# Antibody Fv substitutions against a Paenibacillus DUF960 domain-containing protein

The target is a DUF960 domain-containing protein from Paenibacillus.

Target sequence: MSSSFGSKRYVSRGVNKIVSPELQLTLRALVDEQVRNGLEMDYLQIFDLSIGEVHGRKVQKVMHRQEQPVRCKETILPSVRKPVNMTVWVIDSGDYVTMLLPSEY

Starting Fv, with VH and VL each numbered sequentially: VH: QVQLKESGPGLVAPSQSLSITCTVSGFSDGRYMVHWVRQPPGKGLEWLGMMLGKSGAKYNSALKSRLSISKDNSKSQVFLKMNSLQTDDTAMYYCASKELGLHPAMEYWGQGTSVTVSS VL: DIVMTQSPSSLAMSVGQKVTMNCKSSQSLLDKLLGENLLAWYQQKPGQSPKLLIYFASDRASGVPDRFIGSGSGTDFTLTISSVEAEDLADYFCQQSRSDSITFGGGTKVEIK

Co-folded model of the target and the binder:
């Protein structure tokens, strides 16, 4: 069985324009972490990005979730310079993996 | 060059199921998604559903209980199944597609397959 | 579901005339992140499959002549054929991609006199 999310990786035009390369890499690392830990992965990984505050400083909050099986994990990224509010998808299509915006599907 | 071709049964009796196959070719790196759309004679276009990734789908909310979309990547085929057909399901059935991650519009269309629901 | 309303339902024009048709959506189609309206226009000539003309409300698809002009934003959209040709005889449909349940307008039939 091919490993989940292990196929060739692509980034949509919208993600490439709007999401910093560092944040793109971090989101992929979060997917990769769950795969390495042997967790059951849904074909659709959802990242709800929001702006939070820790000790008076704005930080990037990342809500990493999937629907089947239901899983939800929050990560705080204090070093992101310009936190954003948006949703990003990572979809496993079998032969390839794409990071894209829901509105680009 | 991208090509889509629908293959279906032509004639179906009421209360039976419809199965249509969309065969996809010509995408240079195989990154595509497929919509199903139908058009009753002399009428407009009605979206039926779309595939998501390797195993998911979304459906027209009014028809969701009767529809199933699946695919076979090894054969480059996408399947539409519709249950409990009635005469008002008579239509031209199209598959339509696009490359993933550019824009959401339906760039490529098959020529359609005619389905008549009649006893 | 987002309701798409097209007007007029039909029109007839002579070659060389300007054709204008409208599409209204029941909700805004603007994606603020992309800065794009998720609205497409399709042409369907008699006996043929639909053909994509316009995506993102105003971007012409590959091979579409310059005479096809999409405009509008939010809930109000227009397809214009600046100088209609005989080959433009077709039904024209708008389509929204803003929601998970994609919907088409009822269409505008263009006849050439």

All structures and effects on binding described here are computed estimates, presumably reasonable but not measured.

## Trial 1: VH p.Lys54Arg + VL p.Leu38Pro

This pair brings a large predicted loss against the starting design, which remains the running best. In CDR-H2, arginine keeps the lysine's salt bridge and backbone hydrogen bond with target Asp92. In CDR-L1, proline gives up the leucine's contact with target Ser103. Proline may also strain its loop, but the trial cannot apportion the loss.

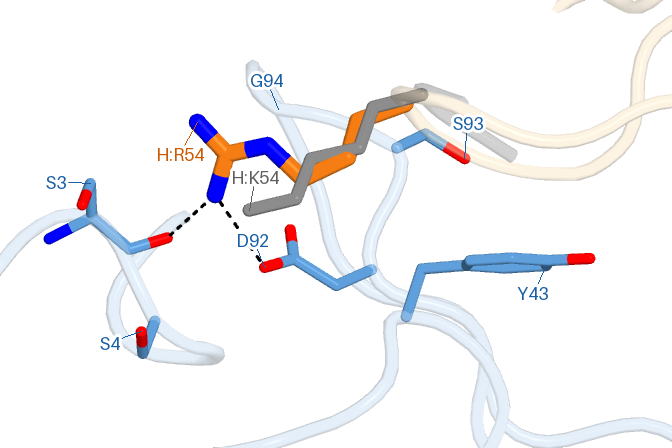
VH p.Lys54Arg near target Asp92, Ser93 and Gly94, with the old side chain gray, the new one orange and target residues blue. The close-ups each come from a single predicted structure, whose polar contacts are dashed; some don't hold up in repeat predictions, and the text doesn't count them.

## Trial 2: VH p.Leu52Ile + VH p.Gly56Phe

The variant is expected to be a much weaker binder, and it cannot be placed reliably on the target. In the running best, VH Leu52 rests against target Tyr43 and Tyr105, while VH Gly56 grazes Tyr43. Either the shifted branch of isoleucine or the bulk of phenylalanine could upset this part of CDR-H2.

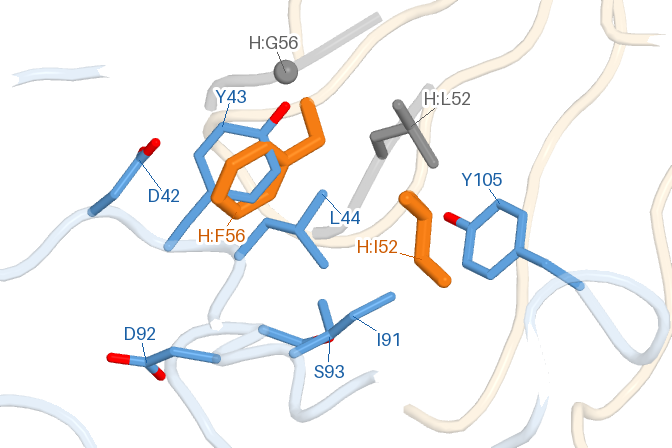
VH p.Leu52Ile + VH p.Gly56Phe laid onto the earlier pose, near target Tyr43 and Tyr105.

## Trial 3: VH p.Gly101Asp + VL p.Asp31Ser

Predicted affinity is lower. In CDR-H3, the aspartate meets target Ser12, which glycine only brushed. The shorter serine in CDR-L1 loses the hydrogen bond to target Ser103, and VL Leu38 also leaves that residue. A looser hold on Ser103 could be responsible, as could the new negative charge near target Glu104.

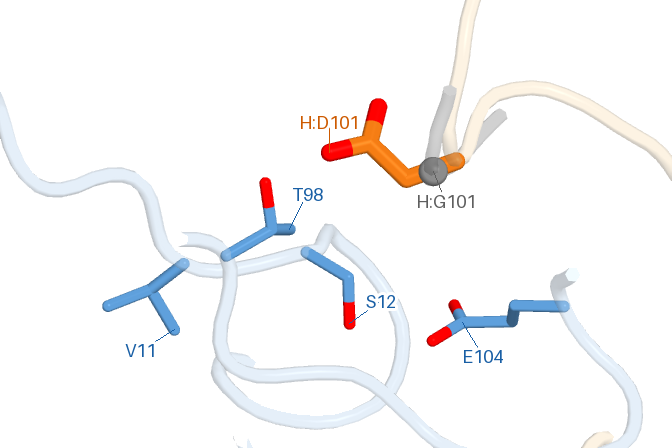
VH p.Gly101Asp near target Ser12 and Glu104.

## Trial 4: VH p.Tyr32Phe

Predicted affinity is essentially unchanged, and the tyrosine stays. This CDR-H1 residue hydrogen-bonds to target Tyr96 through its backbone, which phenylalanine does equally well. The hydroxyl therefore appears dispensable.

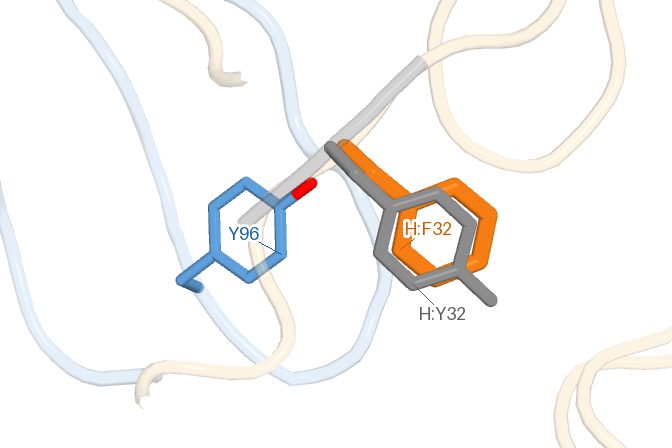
VH p.Tyr32Phe beside target Tyr96.

## Trial 5: VH p.Leu52Gln

Glutamine is predicted to destabilize the complex greatly. It adds a hydrogen bond to target Tyr105 but abandons the leucine's contact with target Tyr43. Tyr105 in turn loses its hydrogen bond to the VH Met51 backbone and its contact with VH Leu100, though VH Lys58 now reaches it. A polar amide seems a poor replacement for a hydrocarbon that touches both aromatic residues.

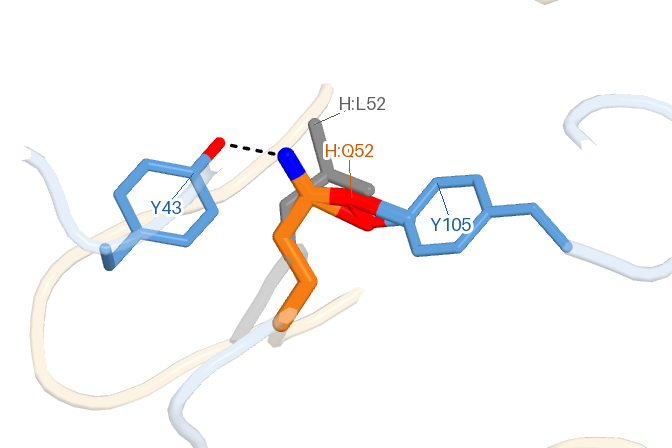
VH p.Leu52Gln with target Tyr43 and Tyr105.

## Trial 6: VH p.Gly30Ser + VH p.Ser55Arg

These substitutions are expected to reduce affinity sharply. Serine in CDR-H1 only skims target Asp95 and Tyr96, and arginine in CDR-H2 finds no lasting partner where serine had brushed target Tyr43. VH Asp29 reaches Tyr96, while VH Lys54 loses touch with target Ser93. These modest shifts do not explain so large an effect.

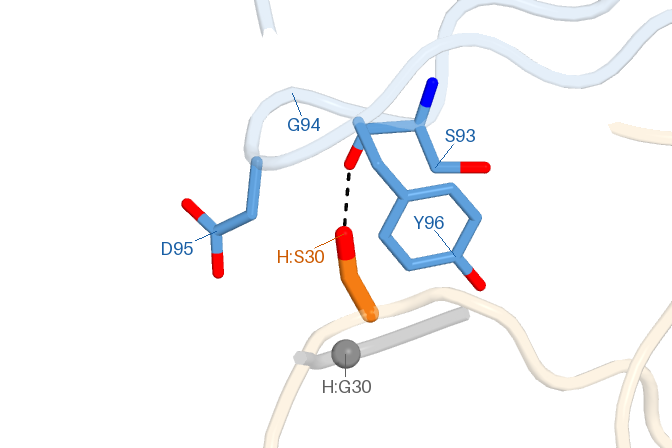
VH p.Gly30Ser near target Asp95 and Tyr96, with the old binder laid onto the new pose.

## Trial 7: VH p.Met33Val + VH p.Ala105Gly

The result is a predicted gain, and both substitutions enter the running best. Valine in CDR-H1 keeps the methionine's contact with target Tyr105 using a shorter, less flexible side chain. VH position 105, in CDR-H3, has no lasting target contact before or after, and VL Leu34 now reaches target Glu104. The smaller residues may let the loops settle better, but neither is tested alone.

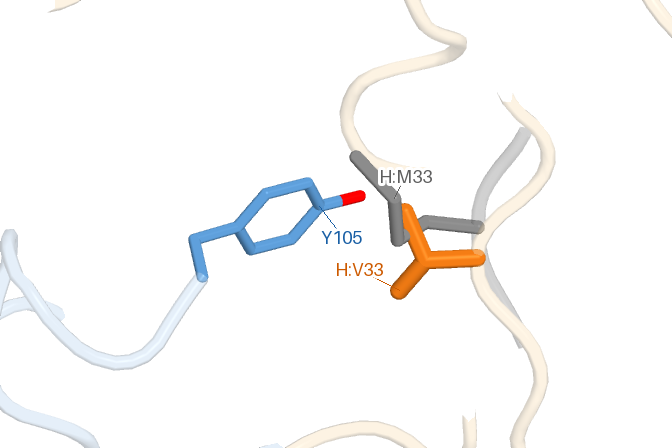
VH p.Met33Val against target Tyr105.

## Trial 8: VH p.Leu102Asp

No appreciable change in affinity is predicted, so the substitution is not kept. Leucine in CDR-H3 only grazes target Arg13, whereas aspartate forms a salt bridge with it. VH Gly101 also gains a backbone hydrogen bond with target Glu104. The cost of stripping water from the charged groups may cancel their attraction.

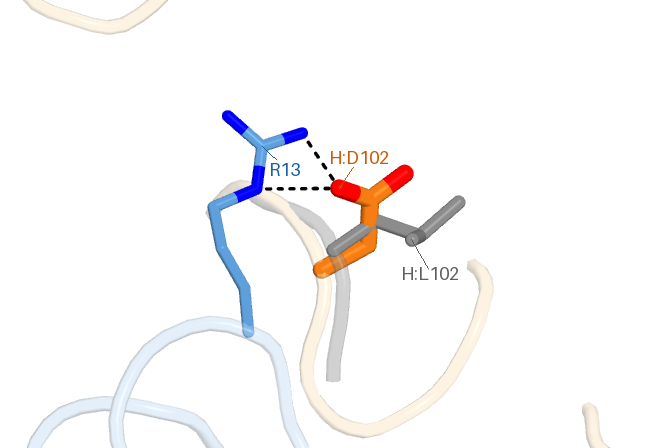
VH p.Leu102Asp beside target Arg13.

## Trial 9: VH p.Val33Leu + VH p.Gly53Thr

Predicted affinity is far lower, and the binder shifts on the target. Leucine still touches target Tyr105, but threonine loses the backbone hydrogen bond that glycine made to it. VH Lys54 loses its backbone bond and packing with target Asp92, and VH Tyr32 its bond to target Tyr96. Since position 33 accommodates the longer methionine, threonine is the likelier culprit, though it is not isolated.

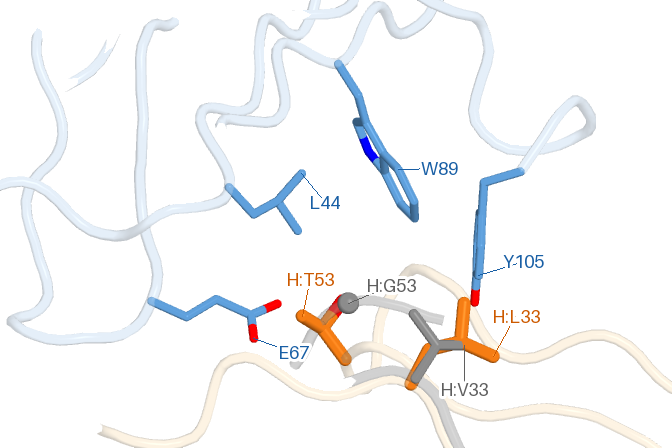
VH p.Val33Leu + VH p.Gly53Thr near target Trp89 and Tyr105, with the old binder laid onto the new pose.

## Trial 10: VH p.Gly30Asn + VL p.Leu33Glu

The variant is expected to bind about as well as the running best, which stands. Asparagine adds a hydrogen bond to target Asp95 and a backbone bond to target Tyr96, while glutamate in CDR-L1 keeps the leucine's contact with target Met86. However, backbone bonds from VH Tyr32 to Tyr96 and from VH Gly101 to target Arg13 disappear. Old bonds seem simply to be traded for new ones.

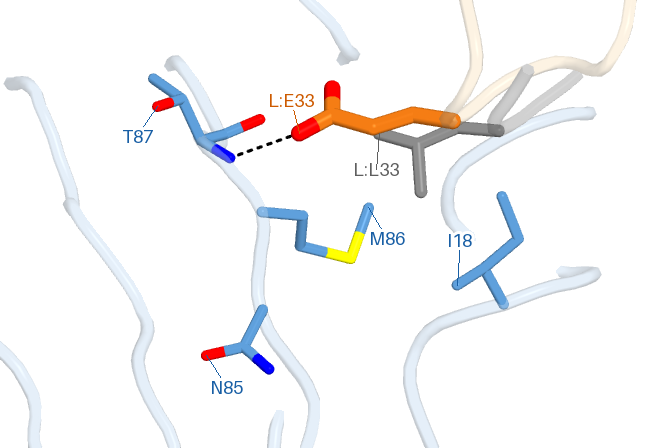
VL p.Leu33Glu near target Ile18 and Met86.

## Trial 11: VH p.Leu52Ile

Isoleucine is predicted to be neutral and is not adopted. Like leucine, it lies against target Tyr43 and Tyr105, so this position seems to need aliphatic bulk more than a particular branching. That points to VH p.Gly56Phe as the problem in trial 2, although the background has since changed.

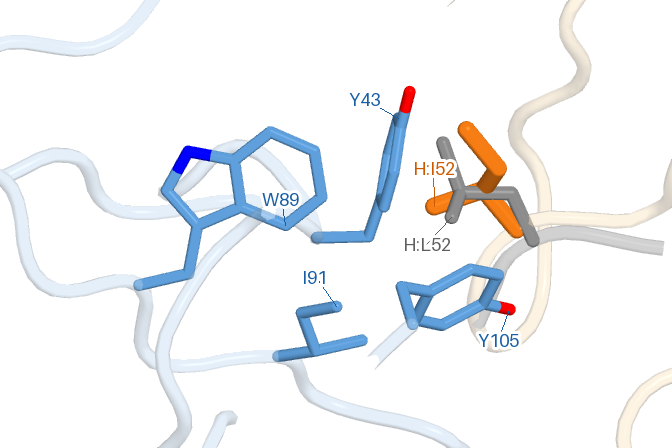
VH p.Leu52Ile with target Tyr43 and Tyr105.

## Trial 12: VH p.Gly53Ser

This substitution alone causes a large predicted loss and leaves no dependable model of the complex. Glycine here hydrogen-bonds to target Tyr105 through its backbone. Together with the threonine variant, the result suggests that there is no room for a side chain, or that CDR-H2 needs backbone angles that only glycine adopts easily.

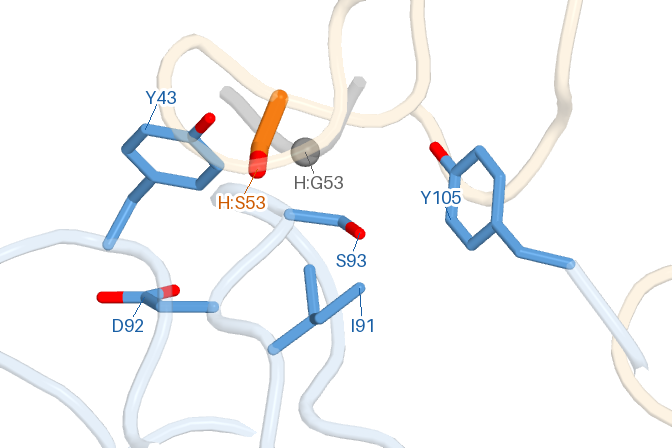
VH p.Gly53Ser laid onto the earlier pose, near target Tyr43, Asp92 and Tyr105.

## Trial 13: VL p.Asp31Phe + VL p.Leu38Phe

Predicted affinity holds level, and neither substitution is retained. VL Phe31 exchanges the hydrogen bond to target Ser103 for nonpolar contact with target Ile18 and Leu101, while VL Phe38 sits closer against Ser103 than leucine did. Meanwhile, VH loses hydrogen bonds to target Arg13, Ser93 and Tyr96. The added packing may only offset these losses.

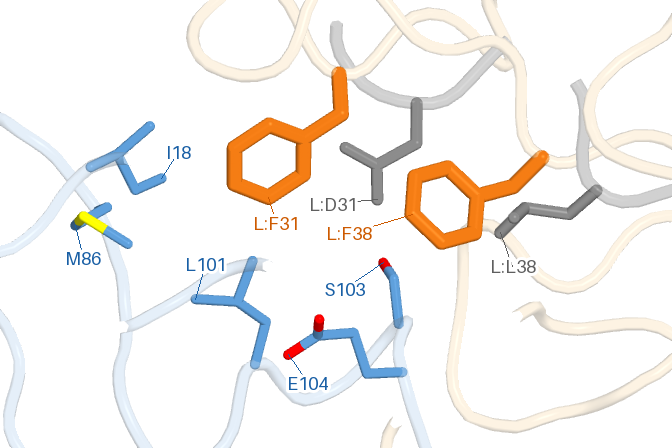
VL p.Asp31Phe + VL p.Leu38Phe near target Ile18, Leu101 and Ser103.

## Trial 14: VH p.Lys54Leu + VH p.Gly101Pro

The pair is predicted to destabilize the complex severely. Leucine keeps the backbone bond with target Asp92 but loses the salt bridge and the contact with target Gly94. Proline rests against target Ser12 and gives up the glycine's backbone bond with target Arg13. Removing the charge opposite Asp92 is a plausible cause, though the two effects are not separated.

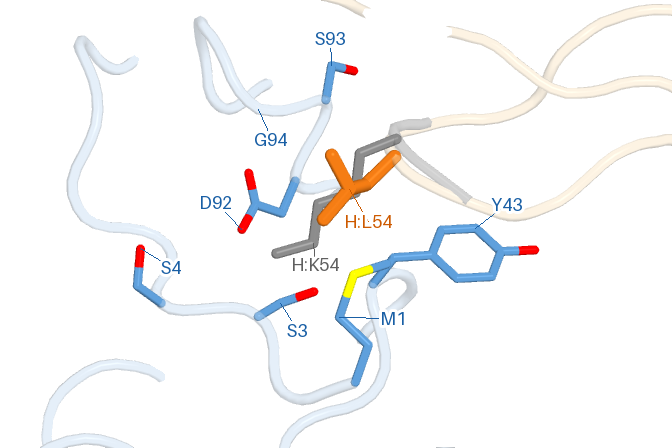
VH p.Lys54Leu near target Asp92, Ser93 and Gly94.

## Trial 15: VH p.Leu100Phe + VL p.Asp31Pro

A far weaker binder is expected, with no trustworthy placement on the target. In the running best, the CDR-H3 leucine nestles against target Thr98, Leu100 and Tyr105, and the CDR-L1 aspartate hydrogen-bonds to target Ser103. Phenylalanine may overfill the leucine's space, proline may distort CDR-L1, or both.

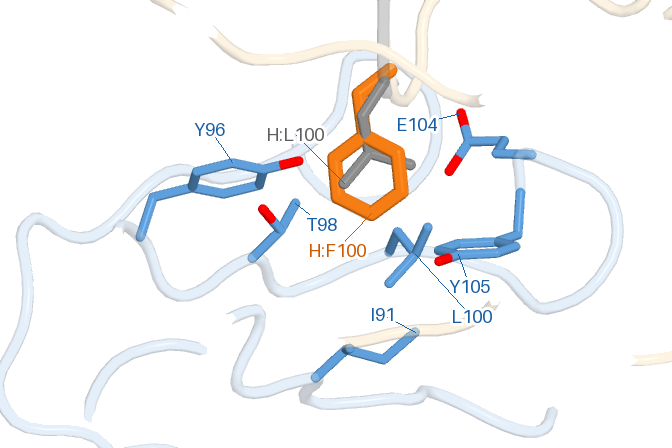
VH p.Leu100Phe near target Thr98, Leu100 and Tyr105.

## Trial 16: VH p.Leu102Ala + VL p.Leu34Phe

These substitutions are expected to reduce affinity. Alanine brushes target Glu104 where leucine brushed target Arg13, and the neighboring VH Gly101 loses its backbone bond with Arg13. Phenylalanine in CDR-L1 meets target Leu101 and Glu104, just as leucine did, so its bulk brings no new partner. The contacts do not identify which substitution is responsible.

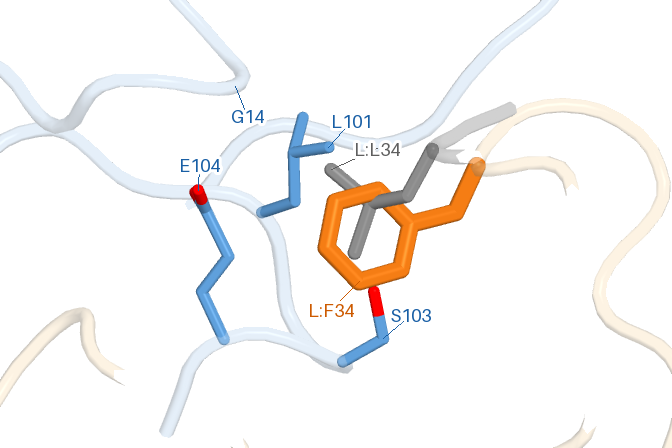
VL p.Leu34Phe near target Leu101 and Glu104.

## Trial 17: VL p.Asp31Glu

Glutamate is expected to enhance affinity and joins the running best. It preserves the hydrogen bond to target Ser103 and, being a methylene longer, also lies against that residue. Elsewhere, VH Lys54 reaches target Tyr43, while VH Gly101 loses its backbone bond with target Arg13. The extra reach probably lets the carboxylate meet Ser103 more comfortably.

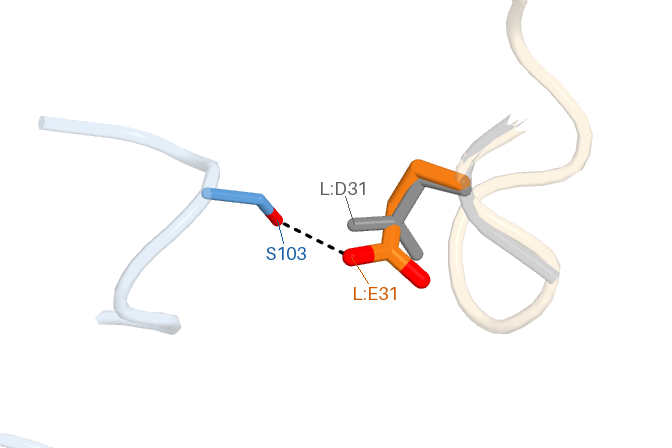
VL p.Asp31Glu beside target Ser103.

## Trial 18: VH p.Gly101Pro + VH p.Leu102Asp

This variant is expected to be a stronger binder, and both substitutions are carried forward. Proline rests against target Ser12, whereas glycine only grazed target Arg13 and Glu104. Aspartate merely skims Arg13, without the salt bridge of trial 8, and VH Leu100 loses contact with target Thr98. Proline may stiffen CDR-H3 usefully, and the backbone bond it displaced in trial 14 is already absent here. It is never tested alone, so the credit belongs to the pair, but the result casts further suspicion on VH p.Lys54Leu in that trial.

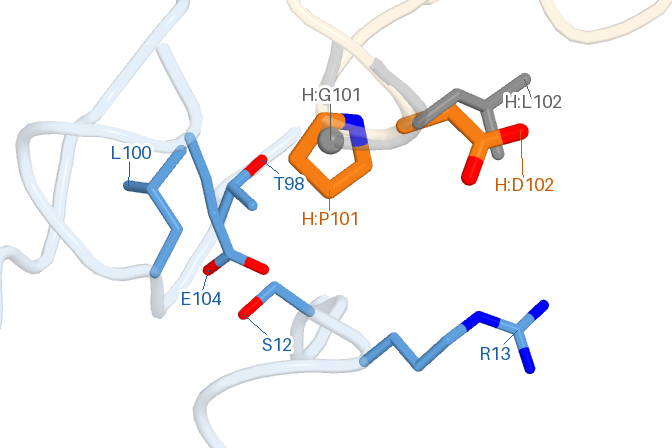
VH p.Gly101Pro + VH p.Leu102Asp near target Ser12, Arg13 and Glu104.

## The final design

The best design overall carries VH p.Met33Val + VH p.Gly101Pro + VH p.Leu102Asp + VH p.Ala105Gly + VL p.Asp31Glu. Its predicted affinity is far higher than that of the starting design, and its interface is modelled with confidence.

Final Fv: VH: QVQLKESGPGLVAPSQSLSITCTVSGFSDGRYVVHWVRQPPGKGLEWLGMMLGKSGAKYNSALKSRLSISKDNSKSQVFLKMNSLQTDDTAMYYCASKELPDHPGMEYWGQGTSVTVSS VL: DIVMTQSPSSLAMSVGQKVTMNCKSSQSLLEKLLGENLLAWYQQKPGQSPKLLIYFASDRASGVPDRFIGSGSGTDFTLTISSVEAEDLADYFCQQSRSDSITFGGGTKVEIK

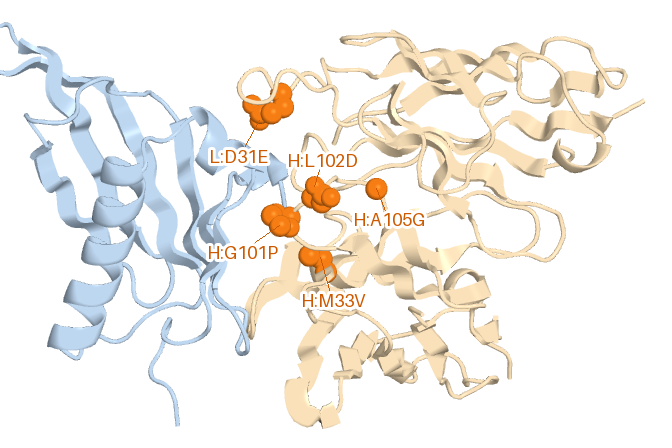
The whole final complex, with the target pale blue, the binder pale orange and the side chains that differ from the start as orange spheres.

## What this target wants from a binder

The predictions favor a nonpolar cradle for target Tyr105, formed by VH Val33, Met50, Leu52 and Leu100 and supported by hydrogen bonds from the backbones of VH Met51 and Gly53. VH position 52 suits leucine or isoleucine, and VH position 53 appears to need glycine. They also favor keeping VH Lys54 opposite target Asp92. VH Arg31 lies against target Tyr10 and Tyr96, while VH position 32 bonds to Tyr96 through its backbone and accepts tyrosine or phenylalanine.

In CDR-L1, the predictions favor glutamate at VL position 31 facing target Ser103, with VL Leu33 and Leu34 covering target Met86, Leu101 and Glu104. In CDR-H3, they favor VH Pro101 paired with VH Asp102 beside target Ser12 and Arg13.

The clearest things to avoid are a polar amide at VH position 52 and even a small side chain at VH position 53. Bulky residues at VH positions 55, 56 and 100 and prolines in CDR-L1 are also suspect, although they are tested only in pairs. A new hydrogen bond or salt bridge does not by itself ensure a predicted gain, especially when it displaces existing contacts.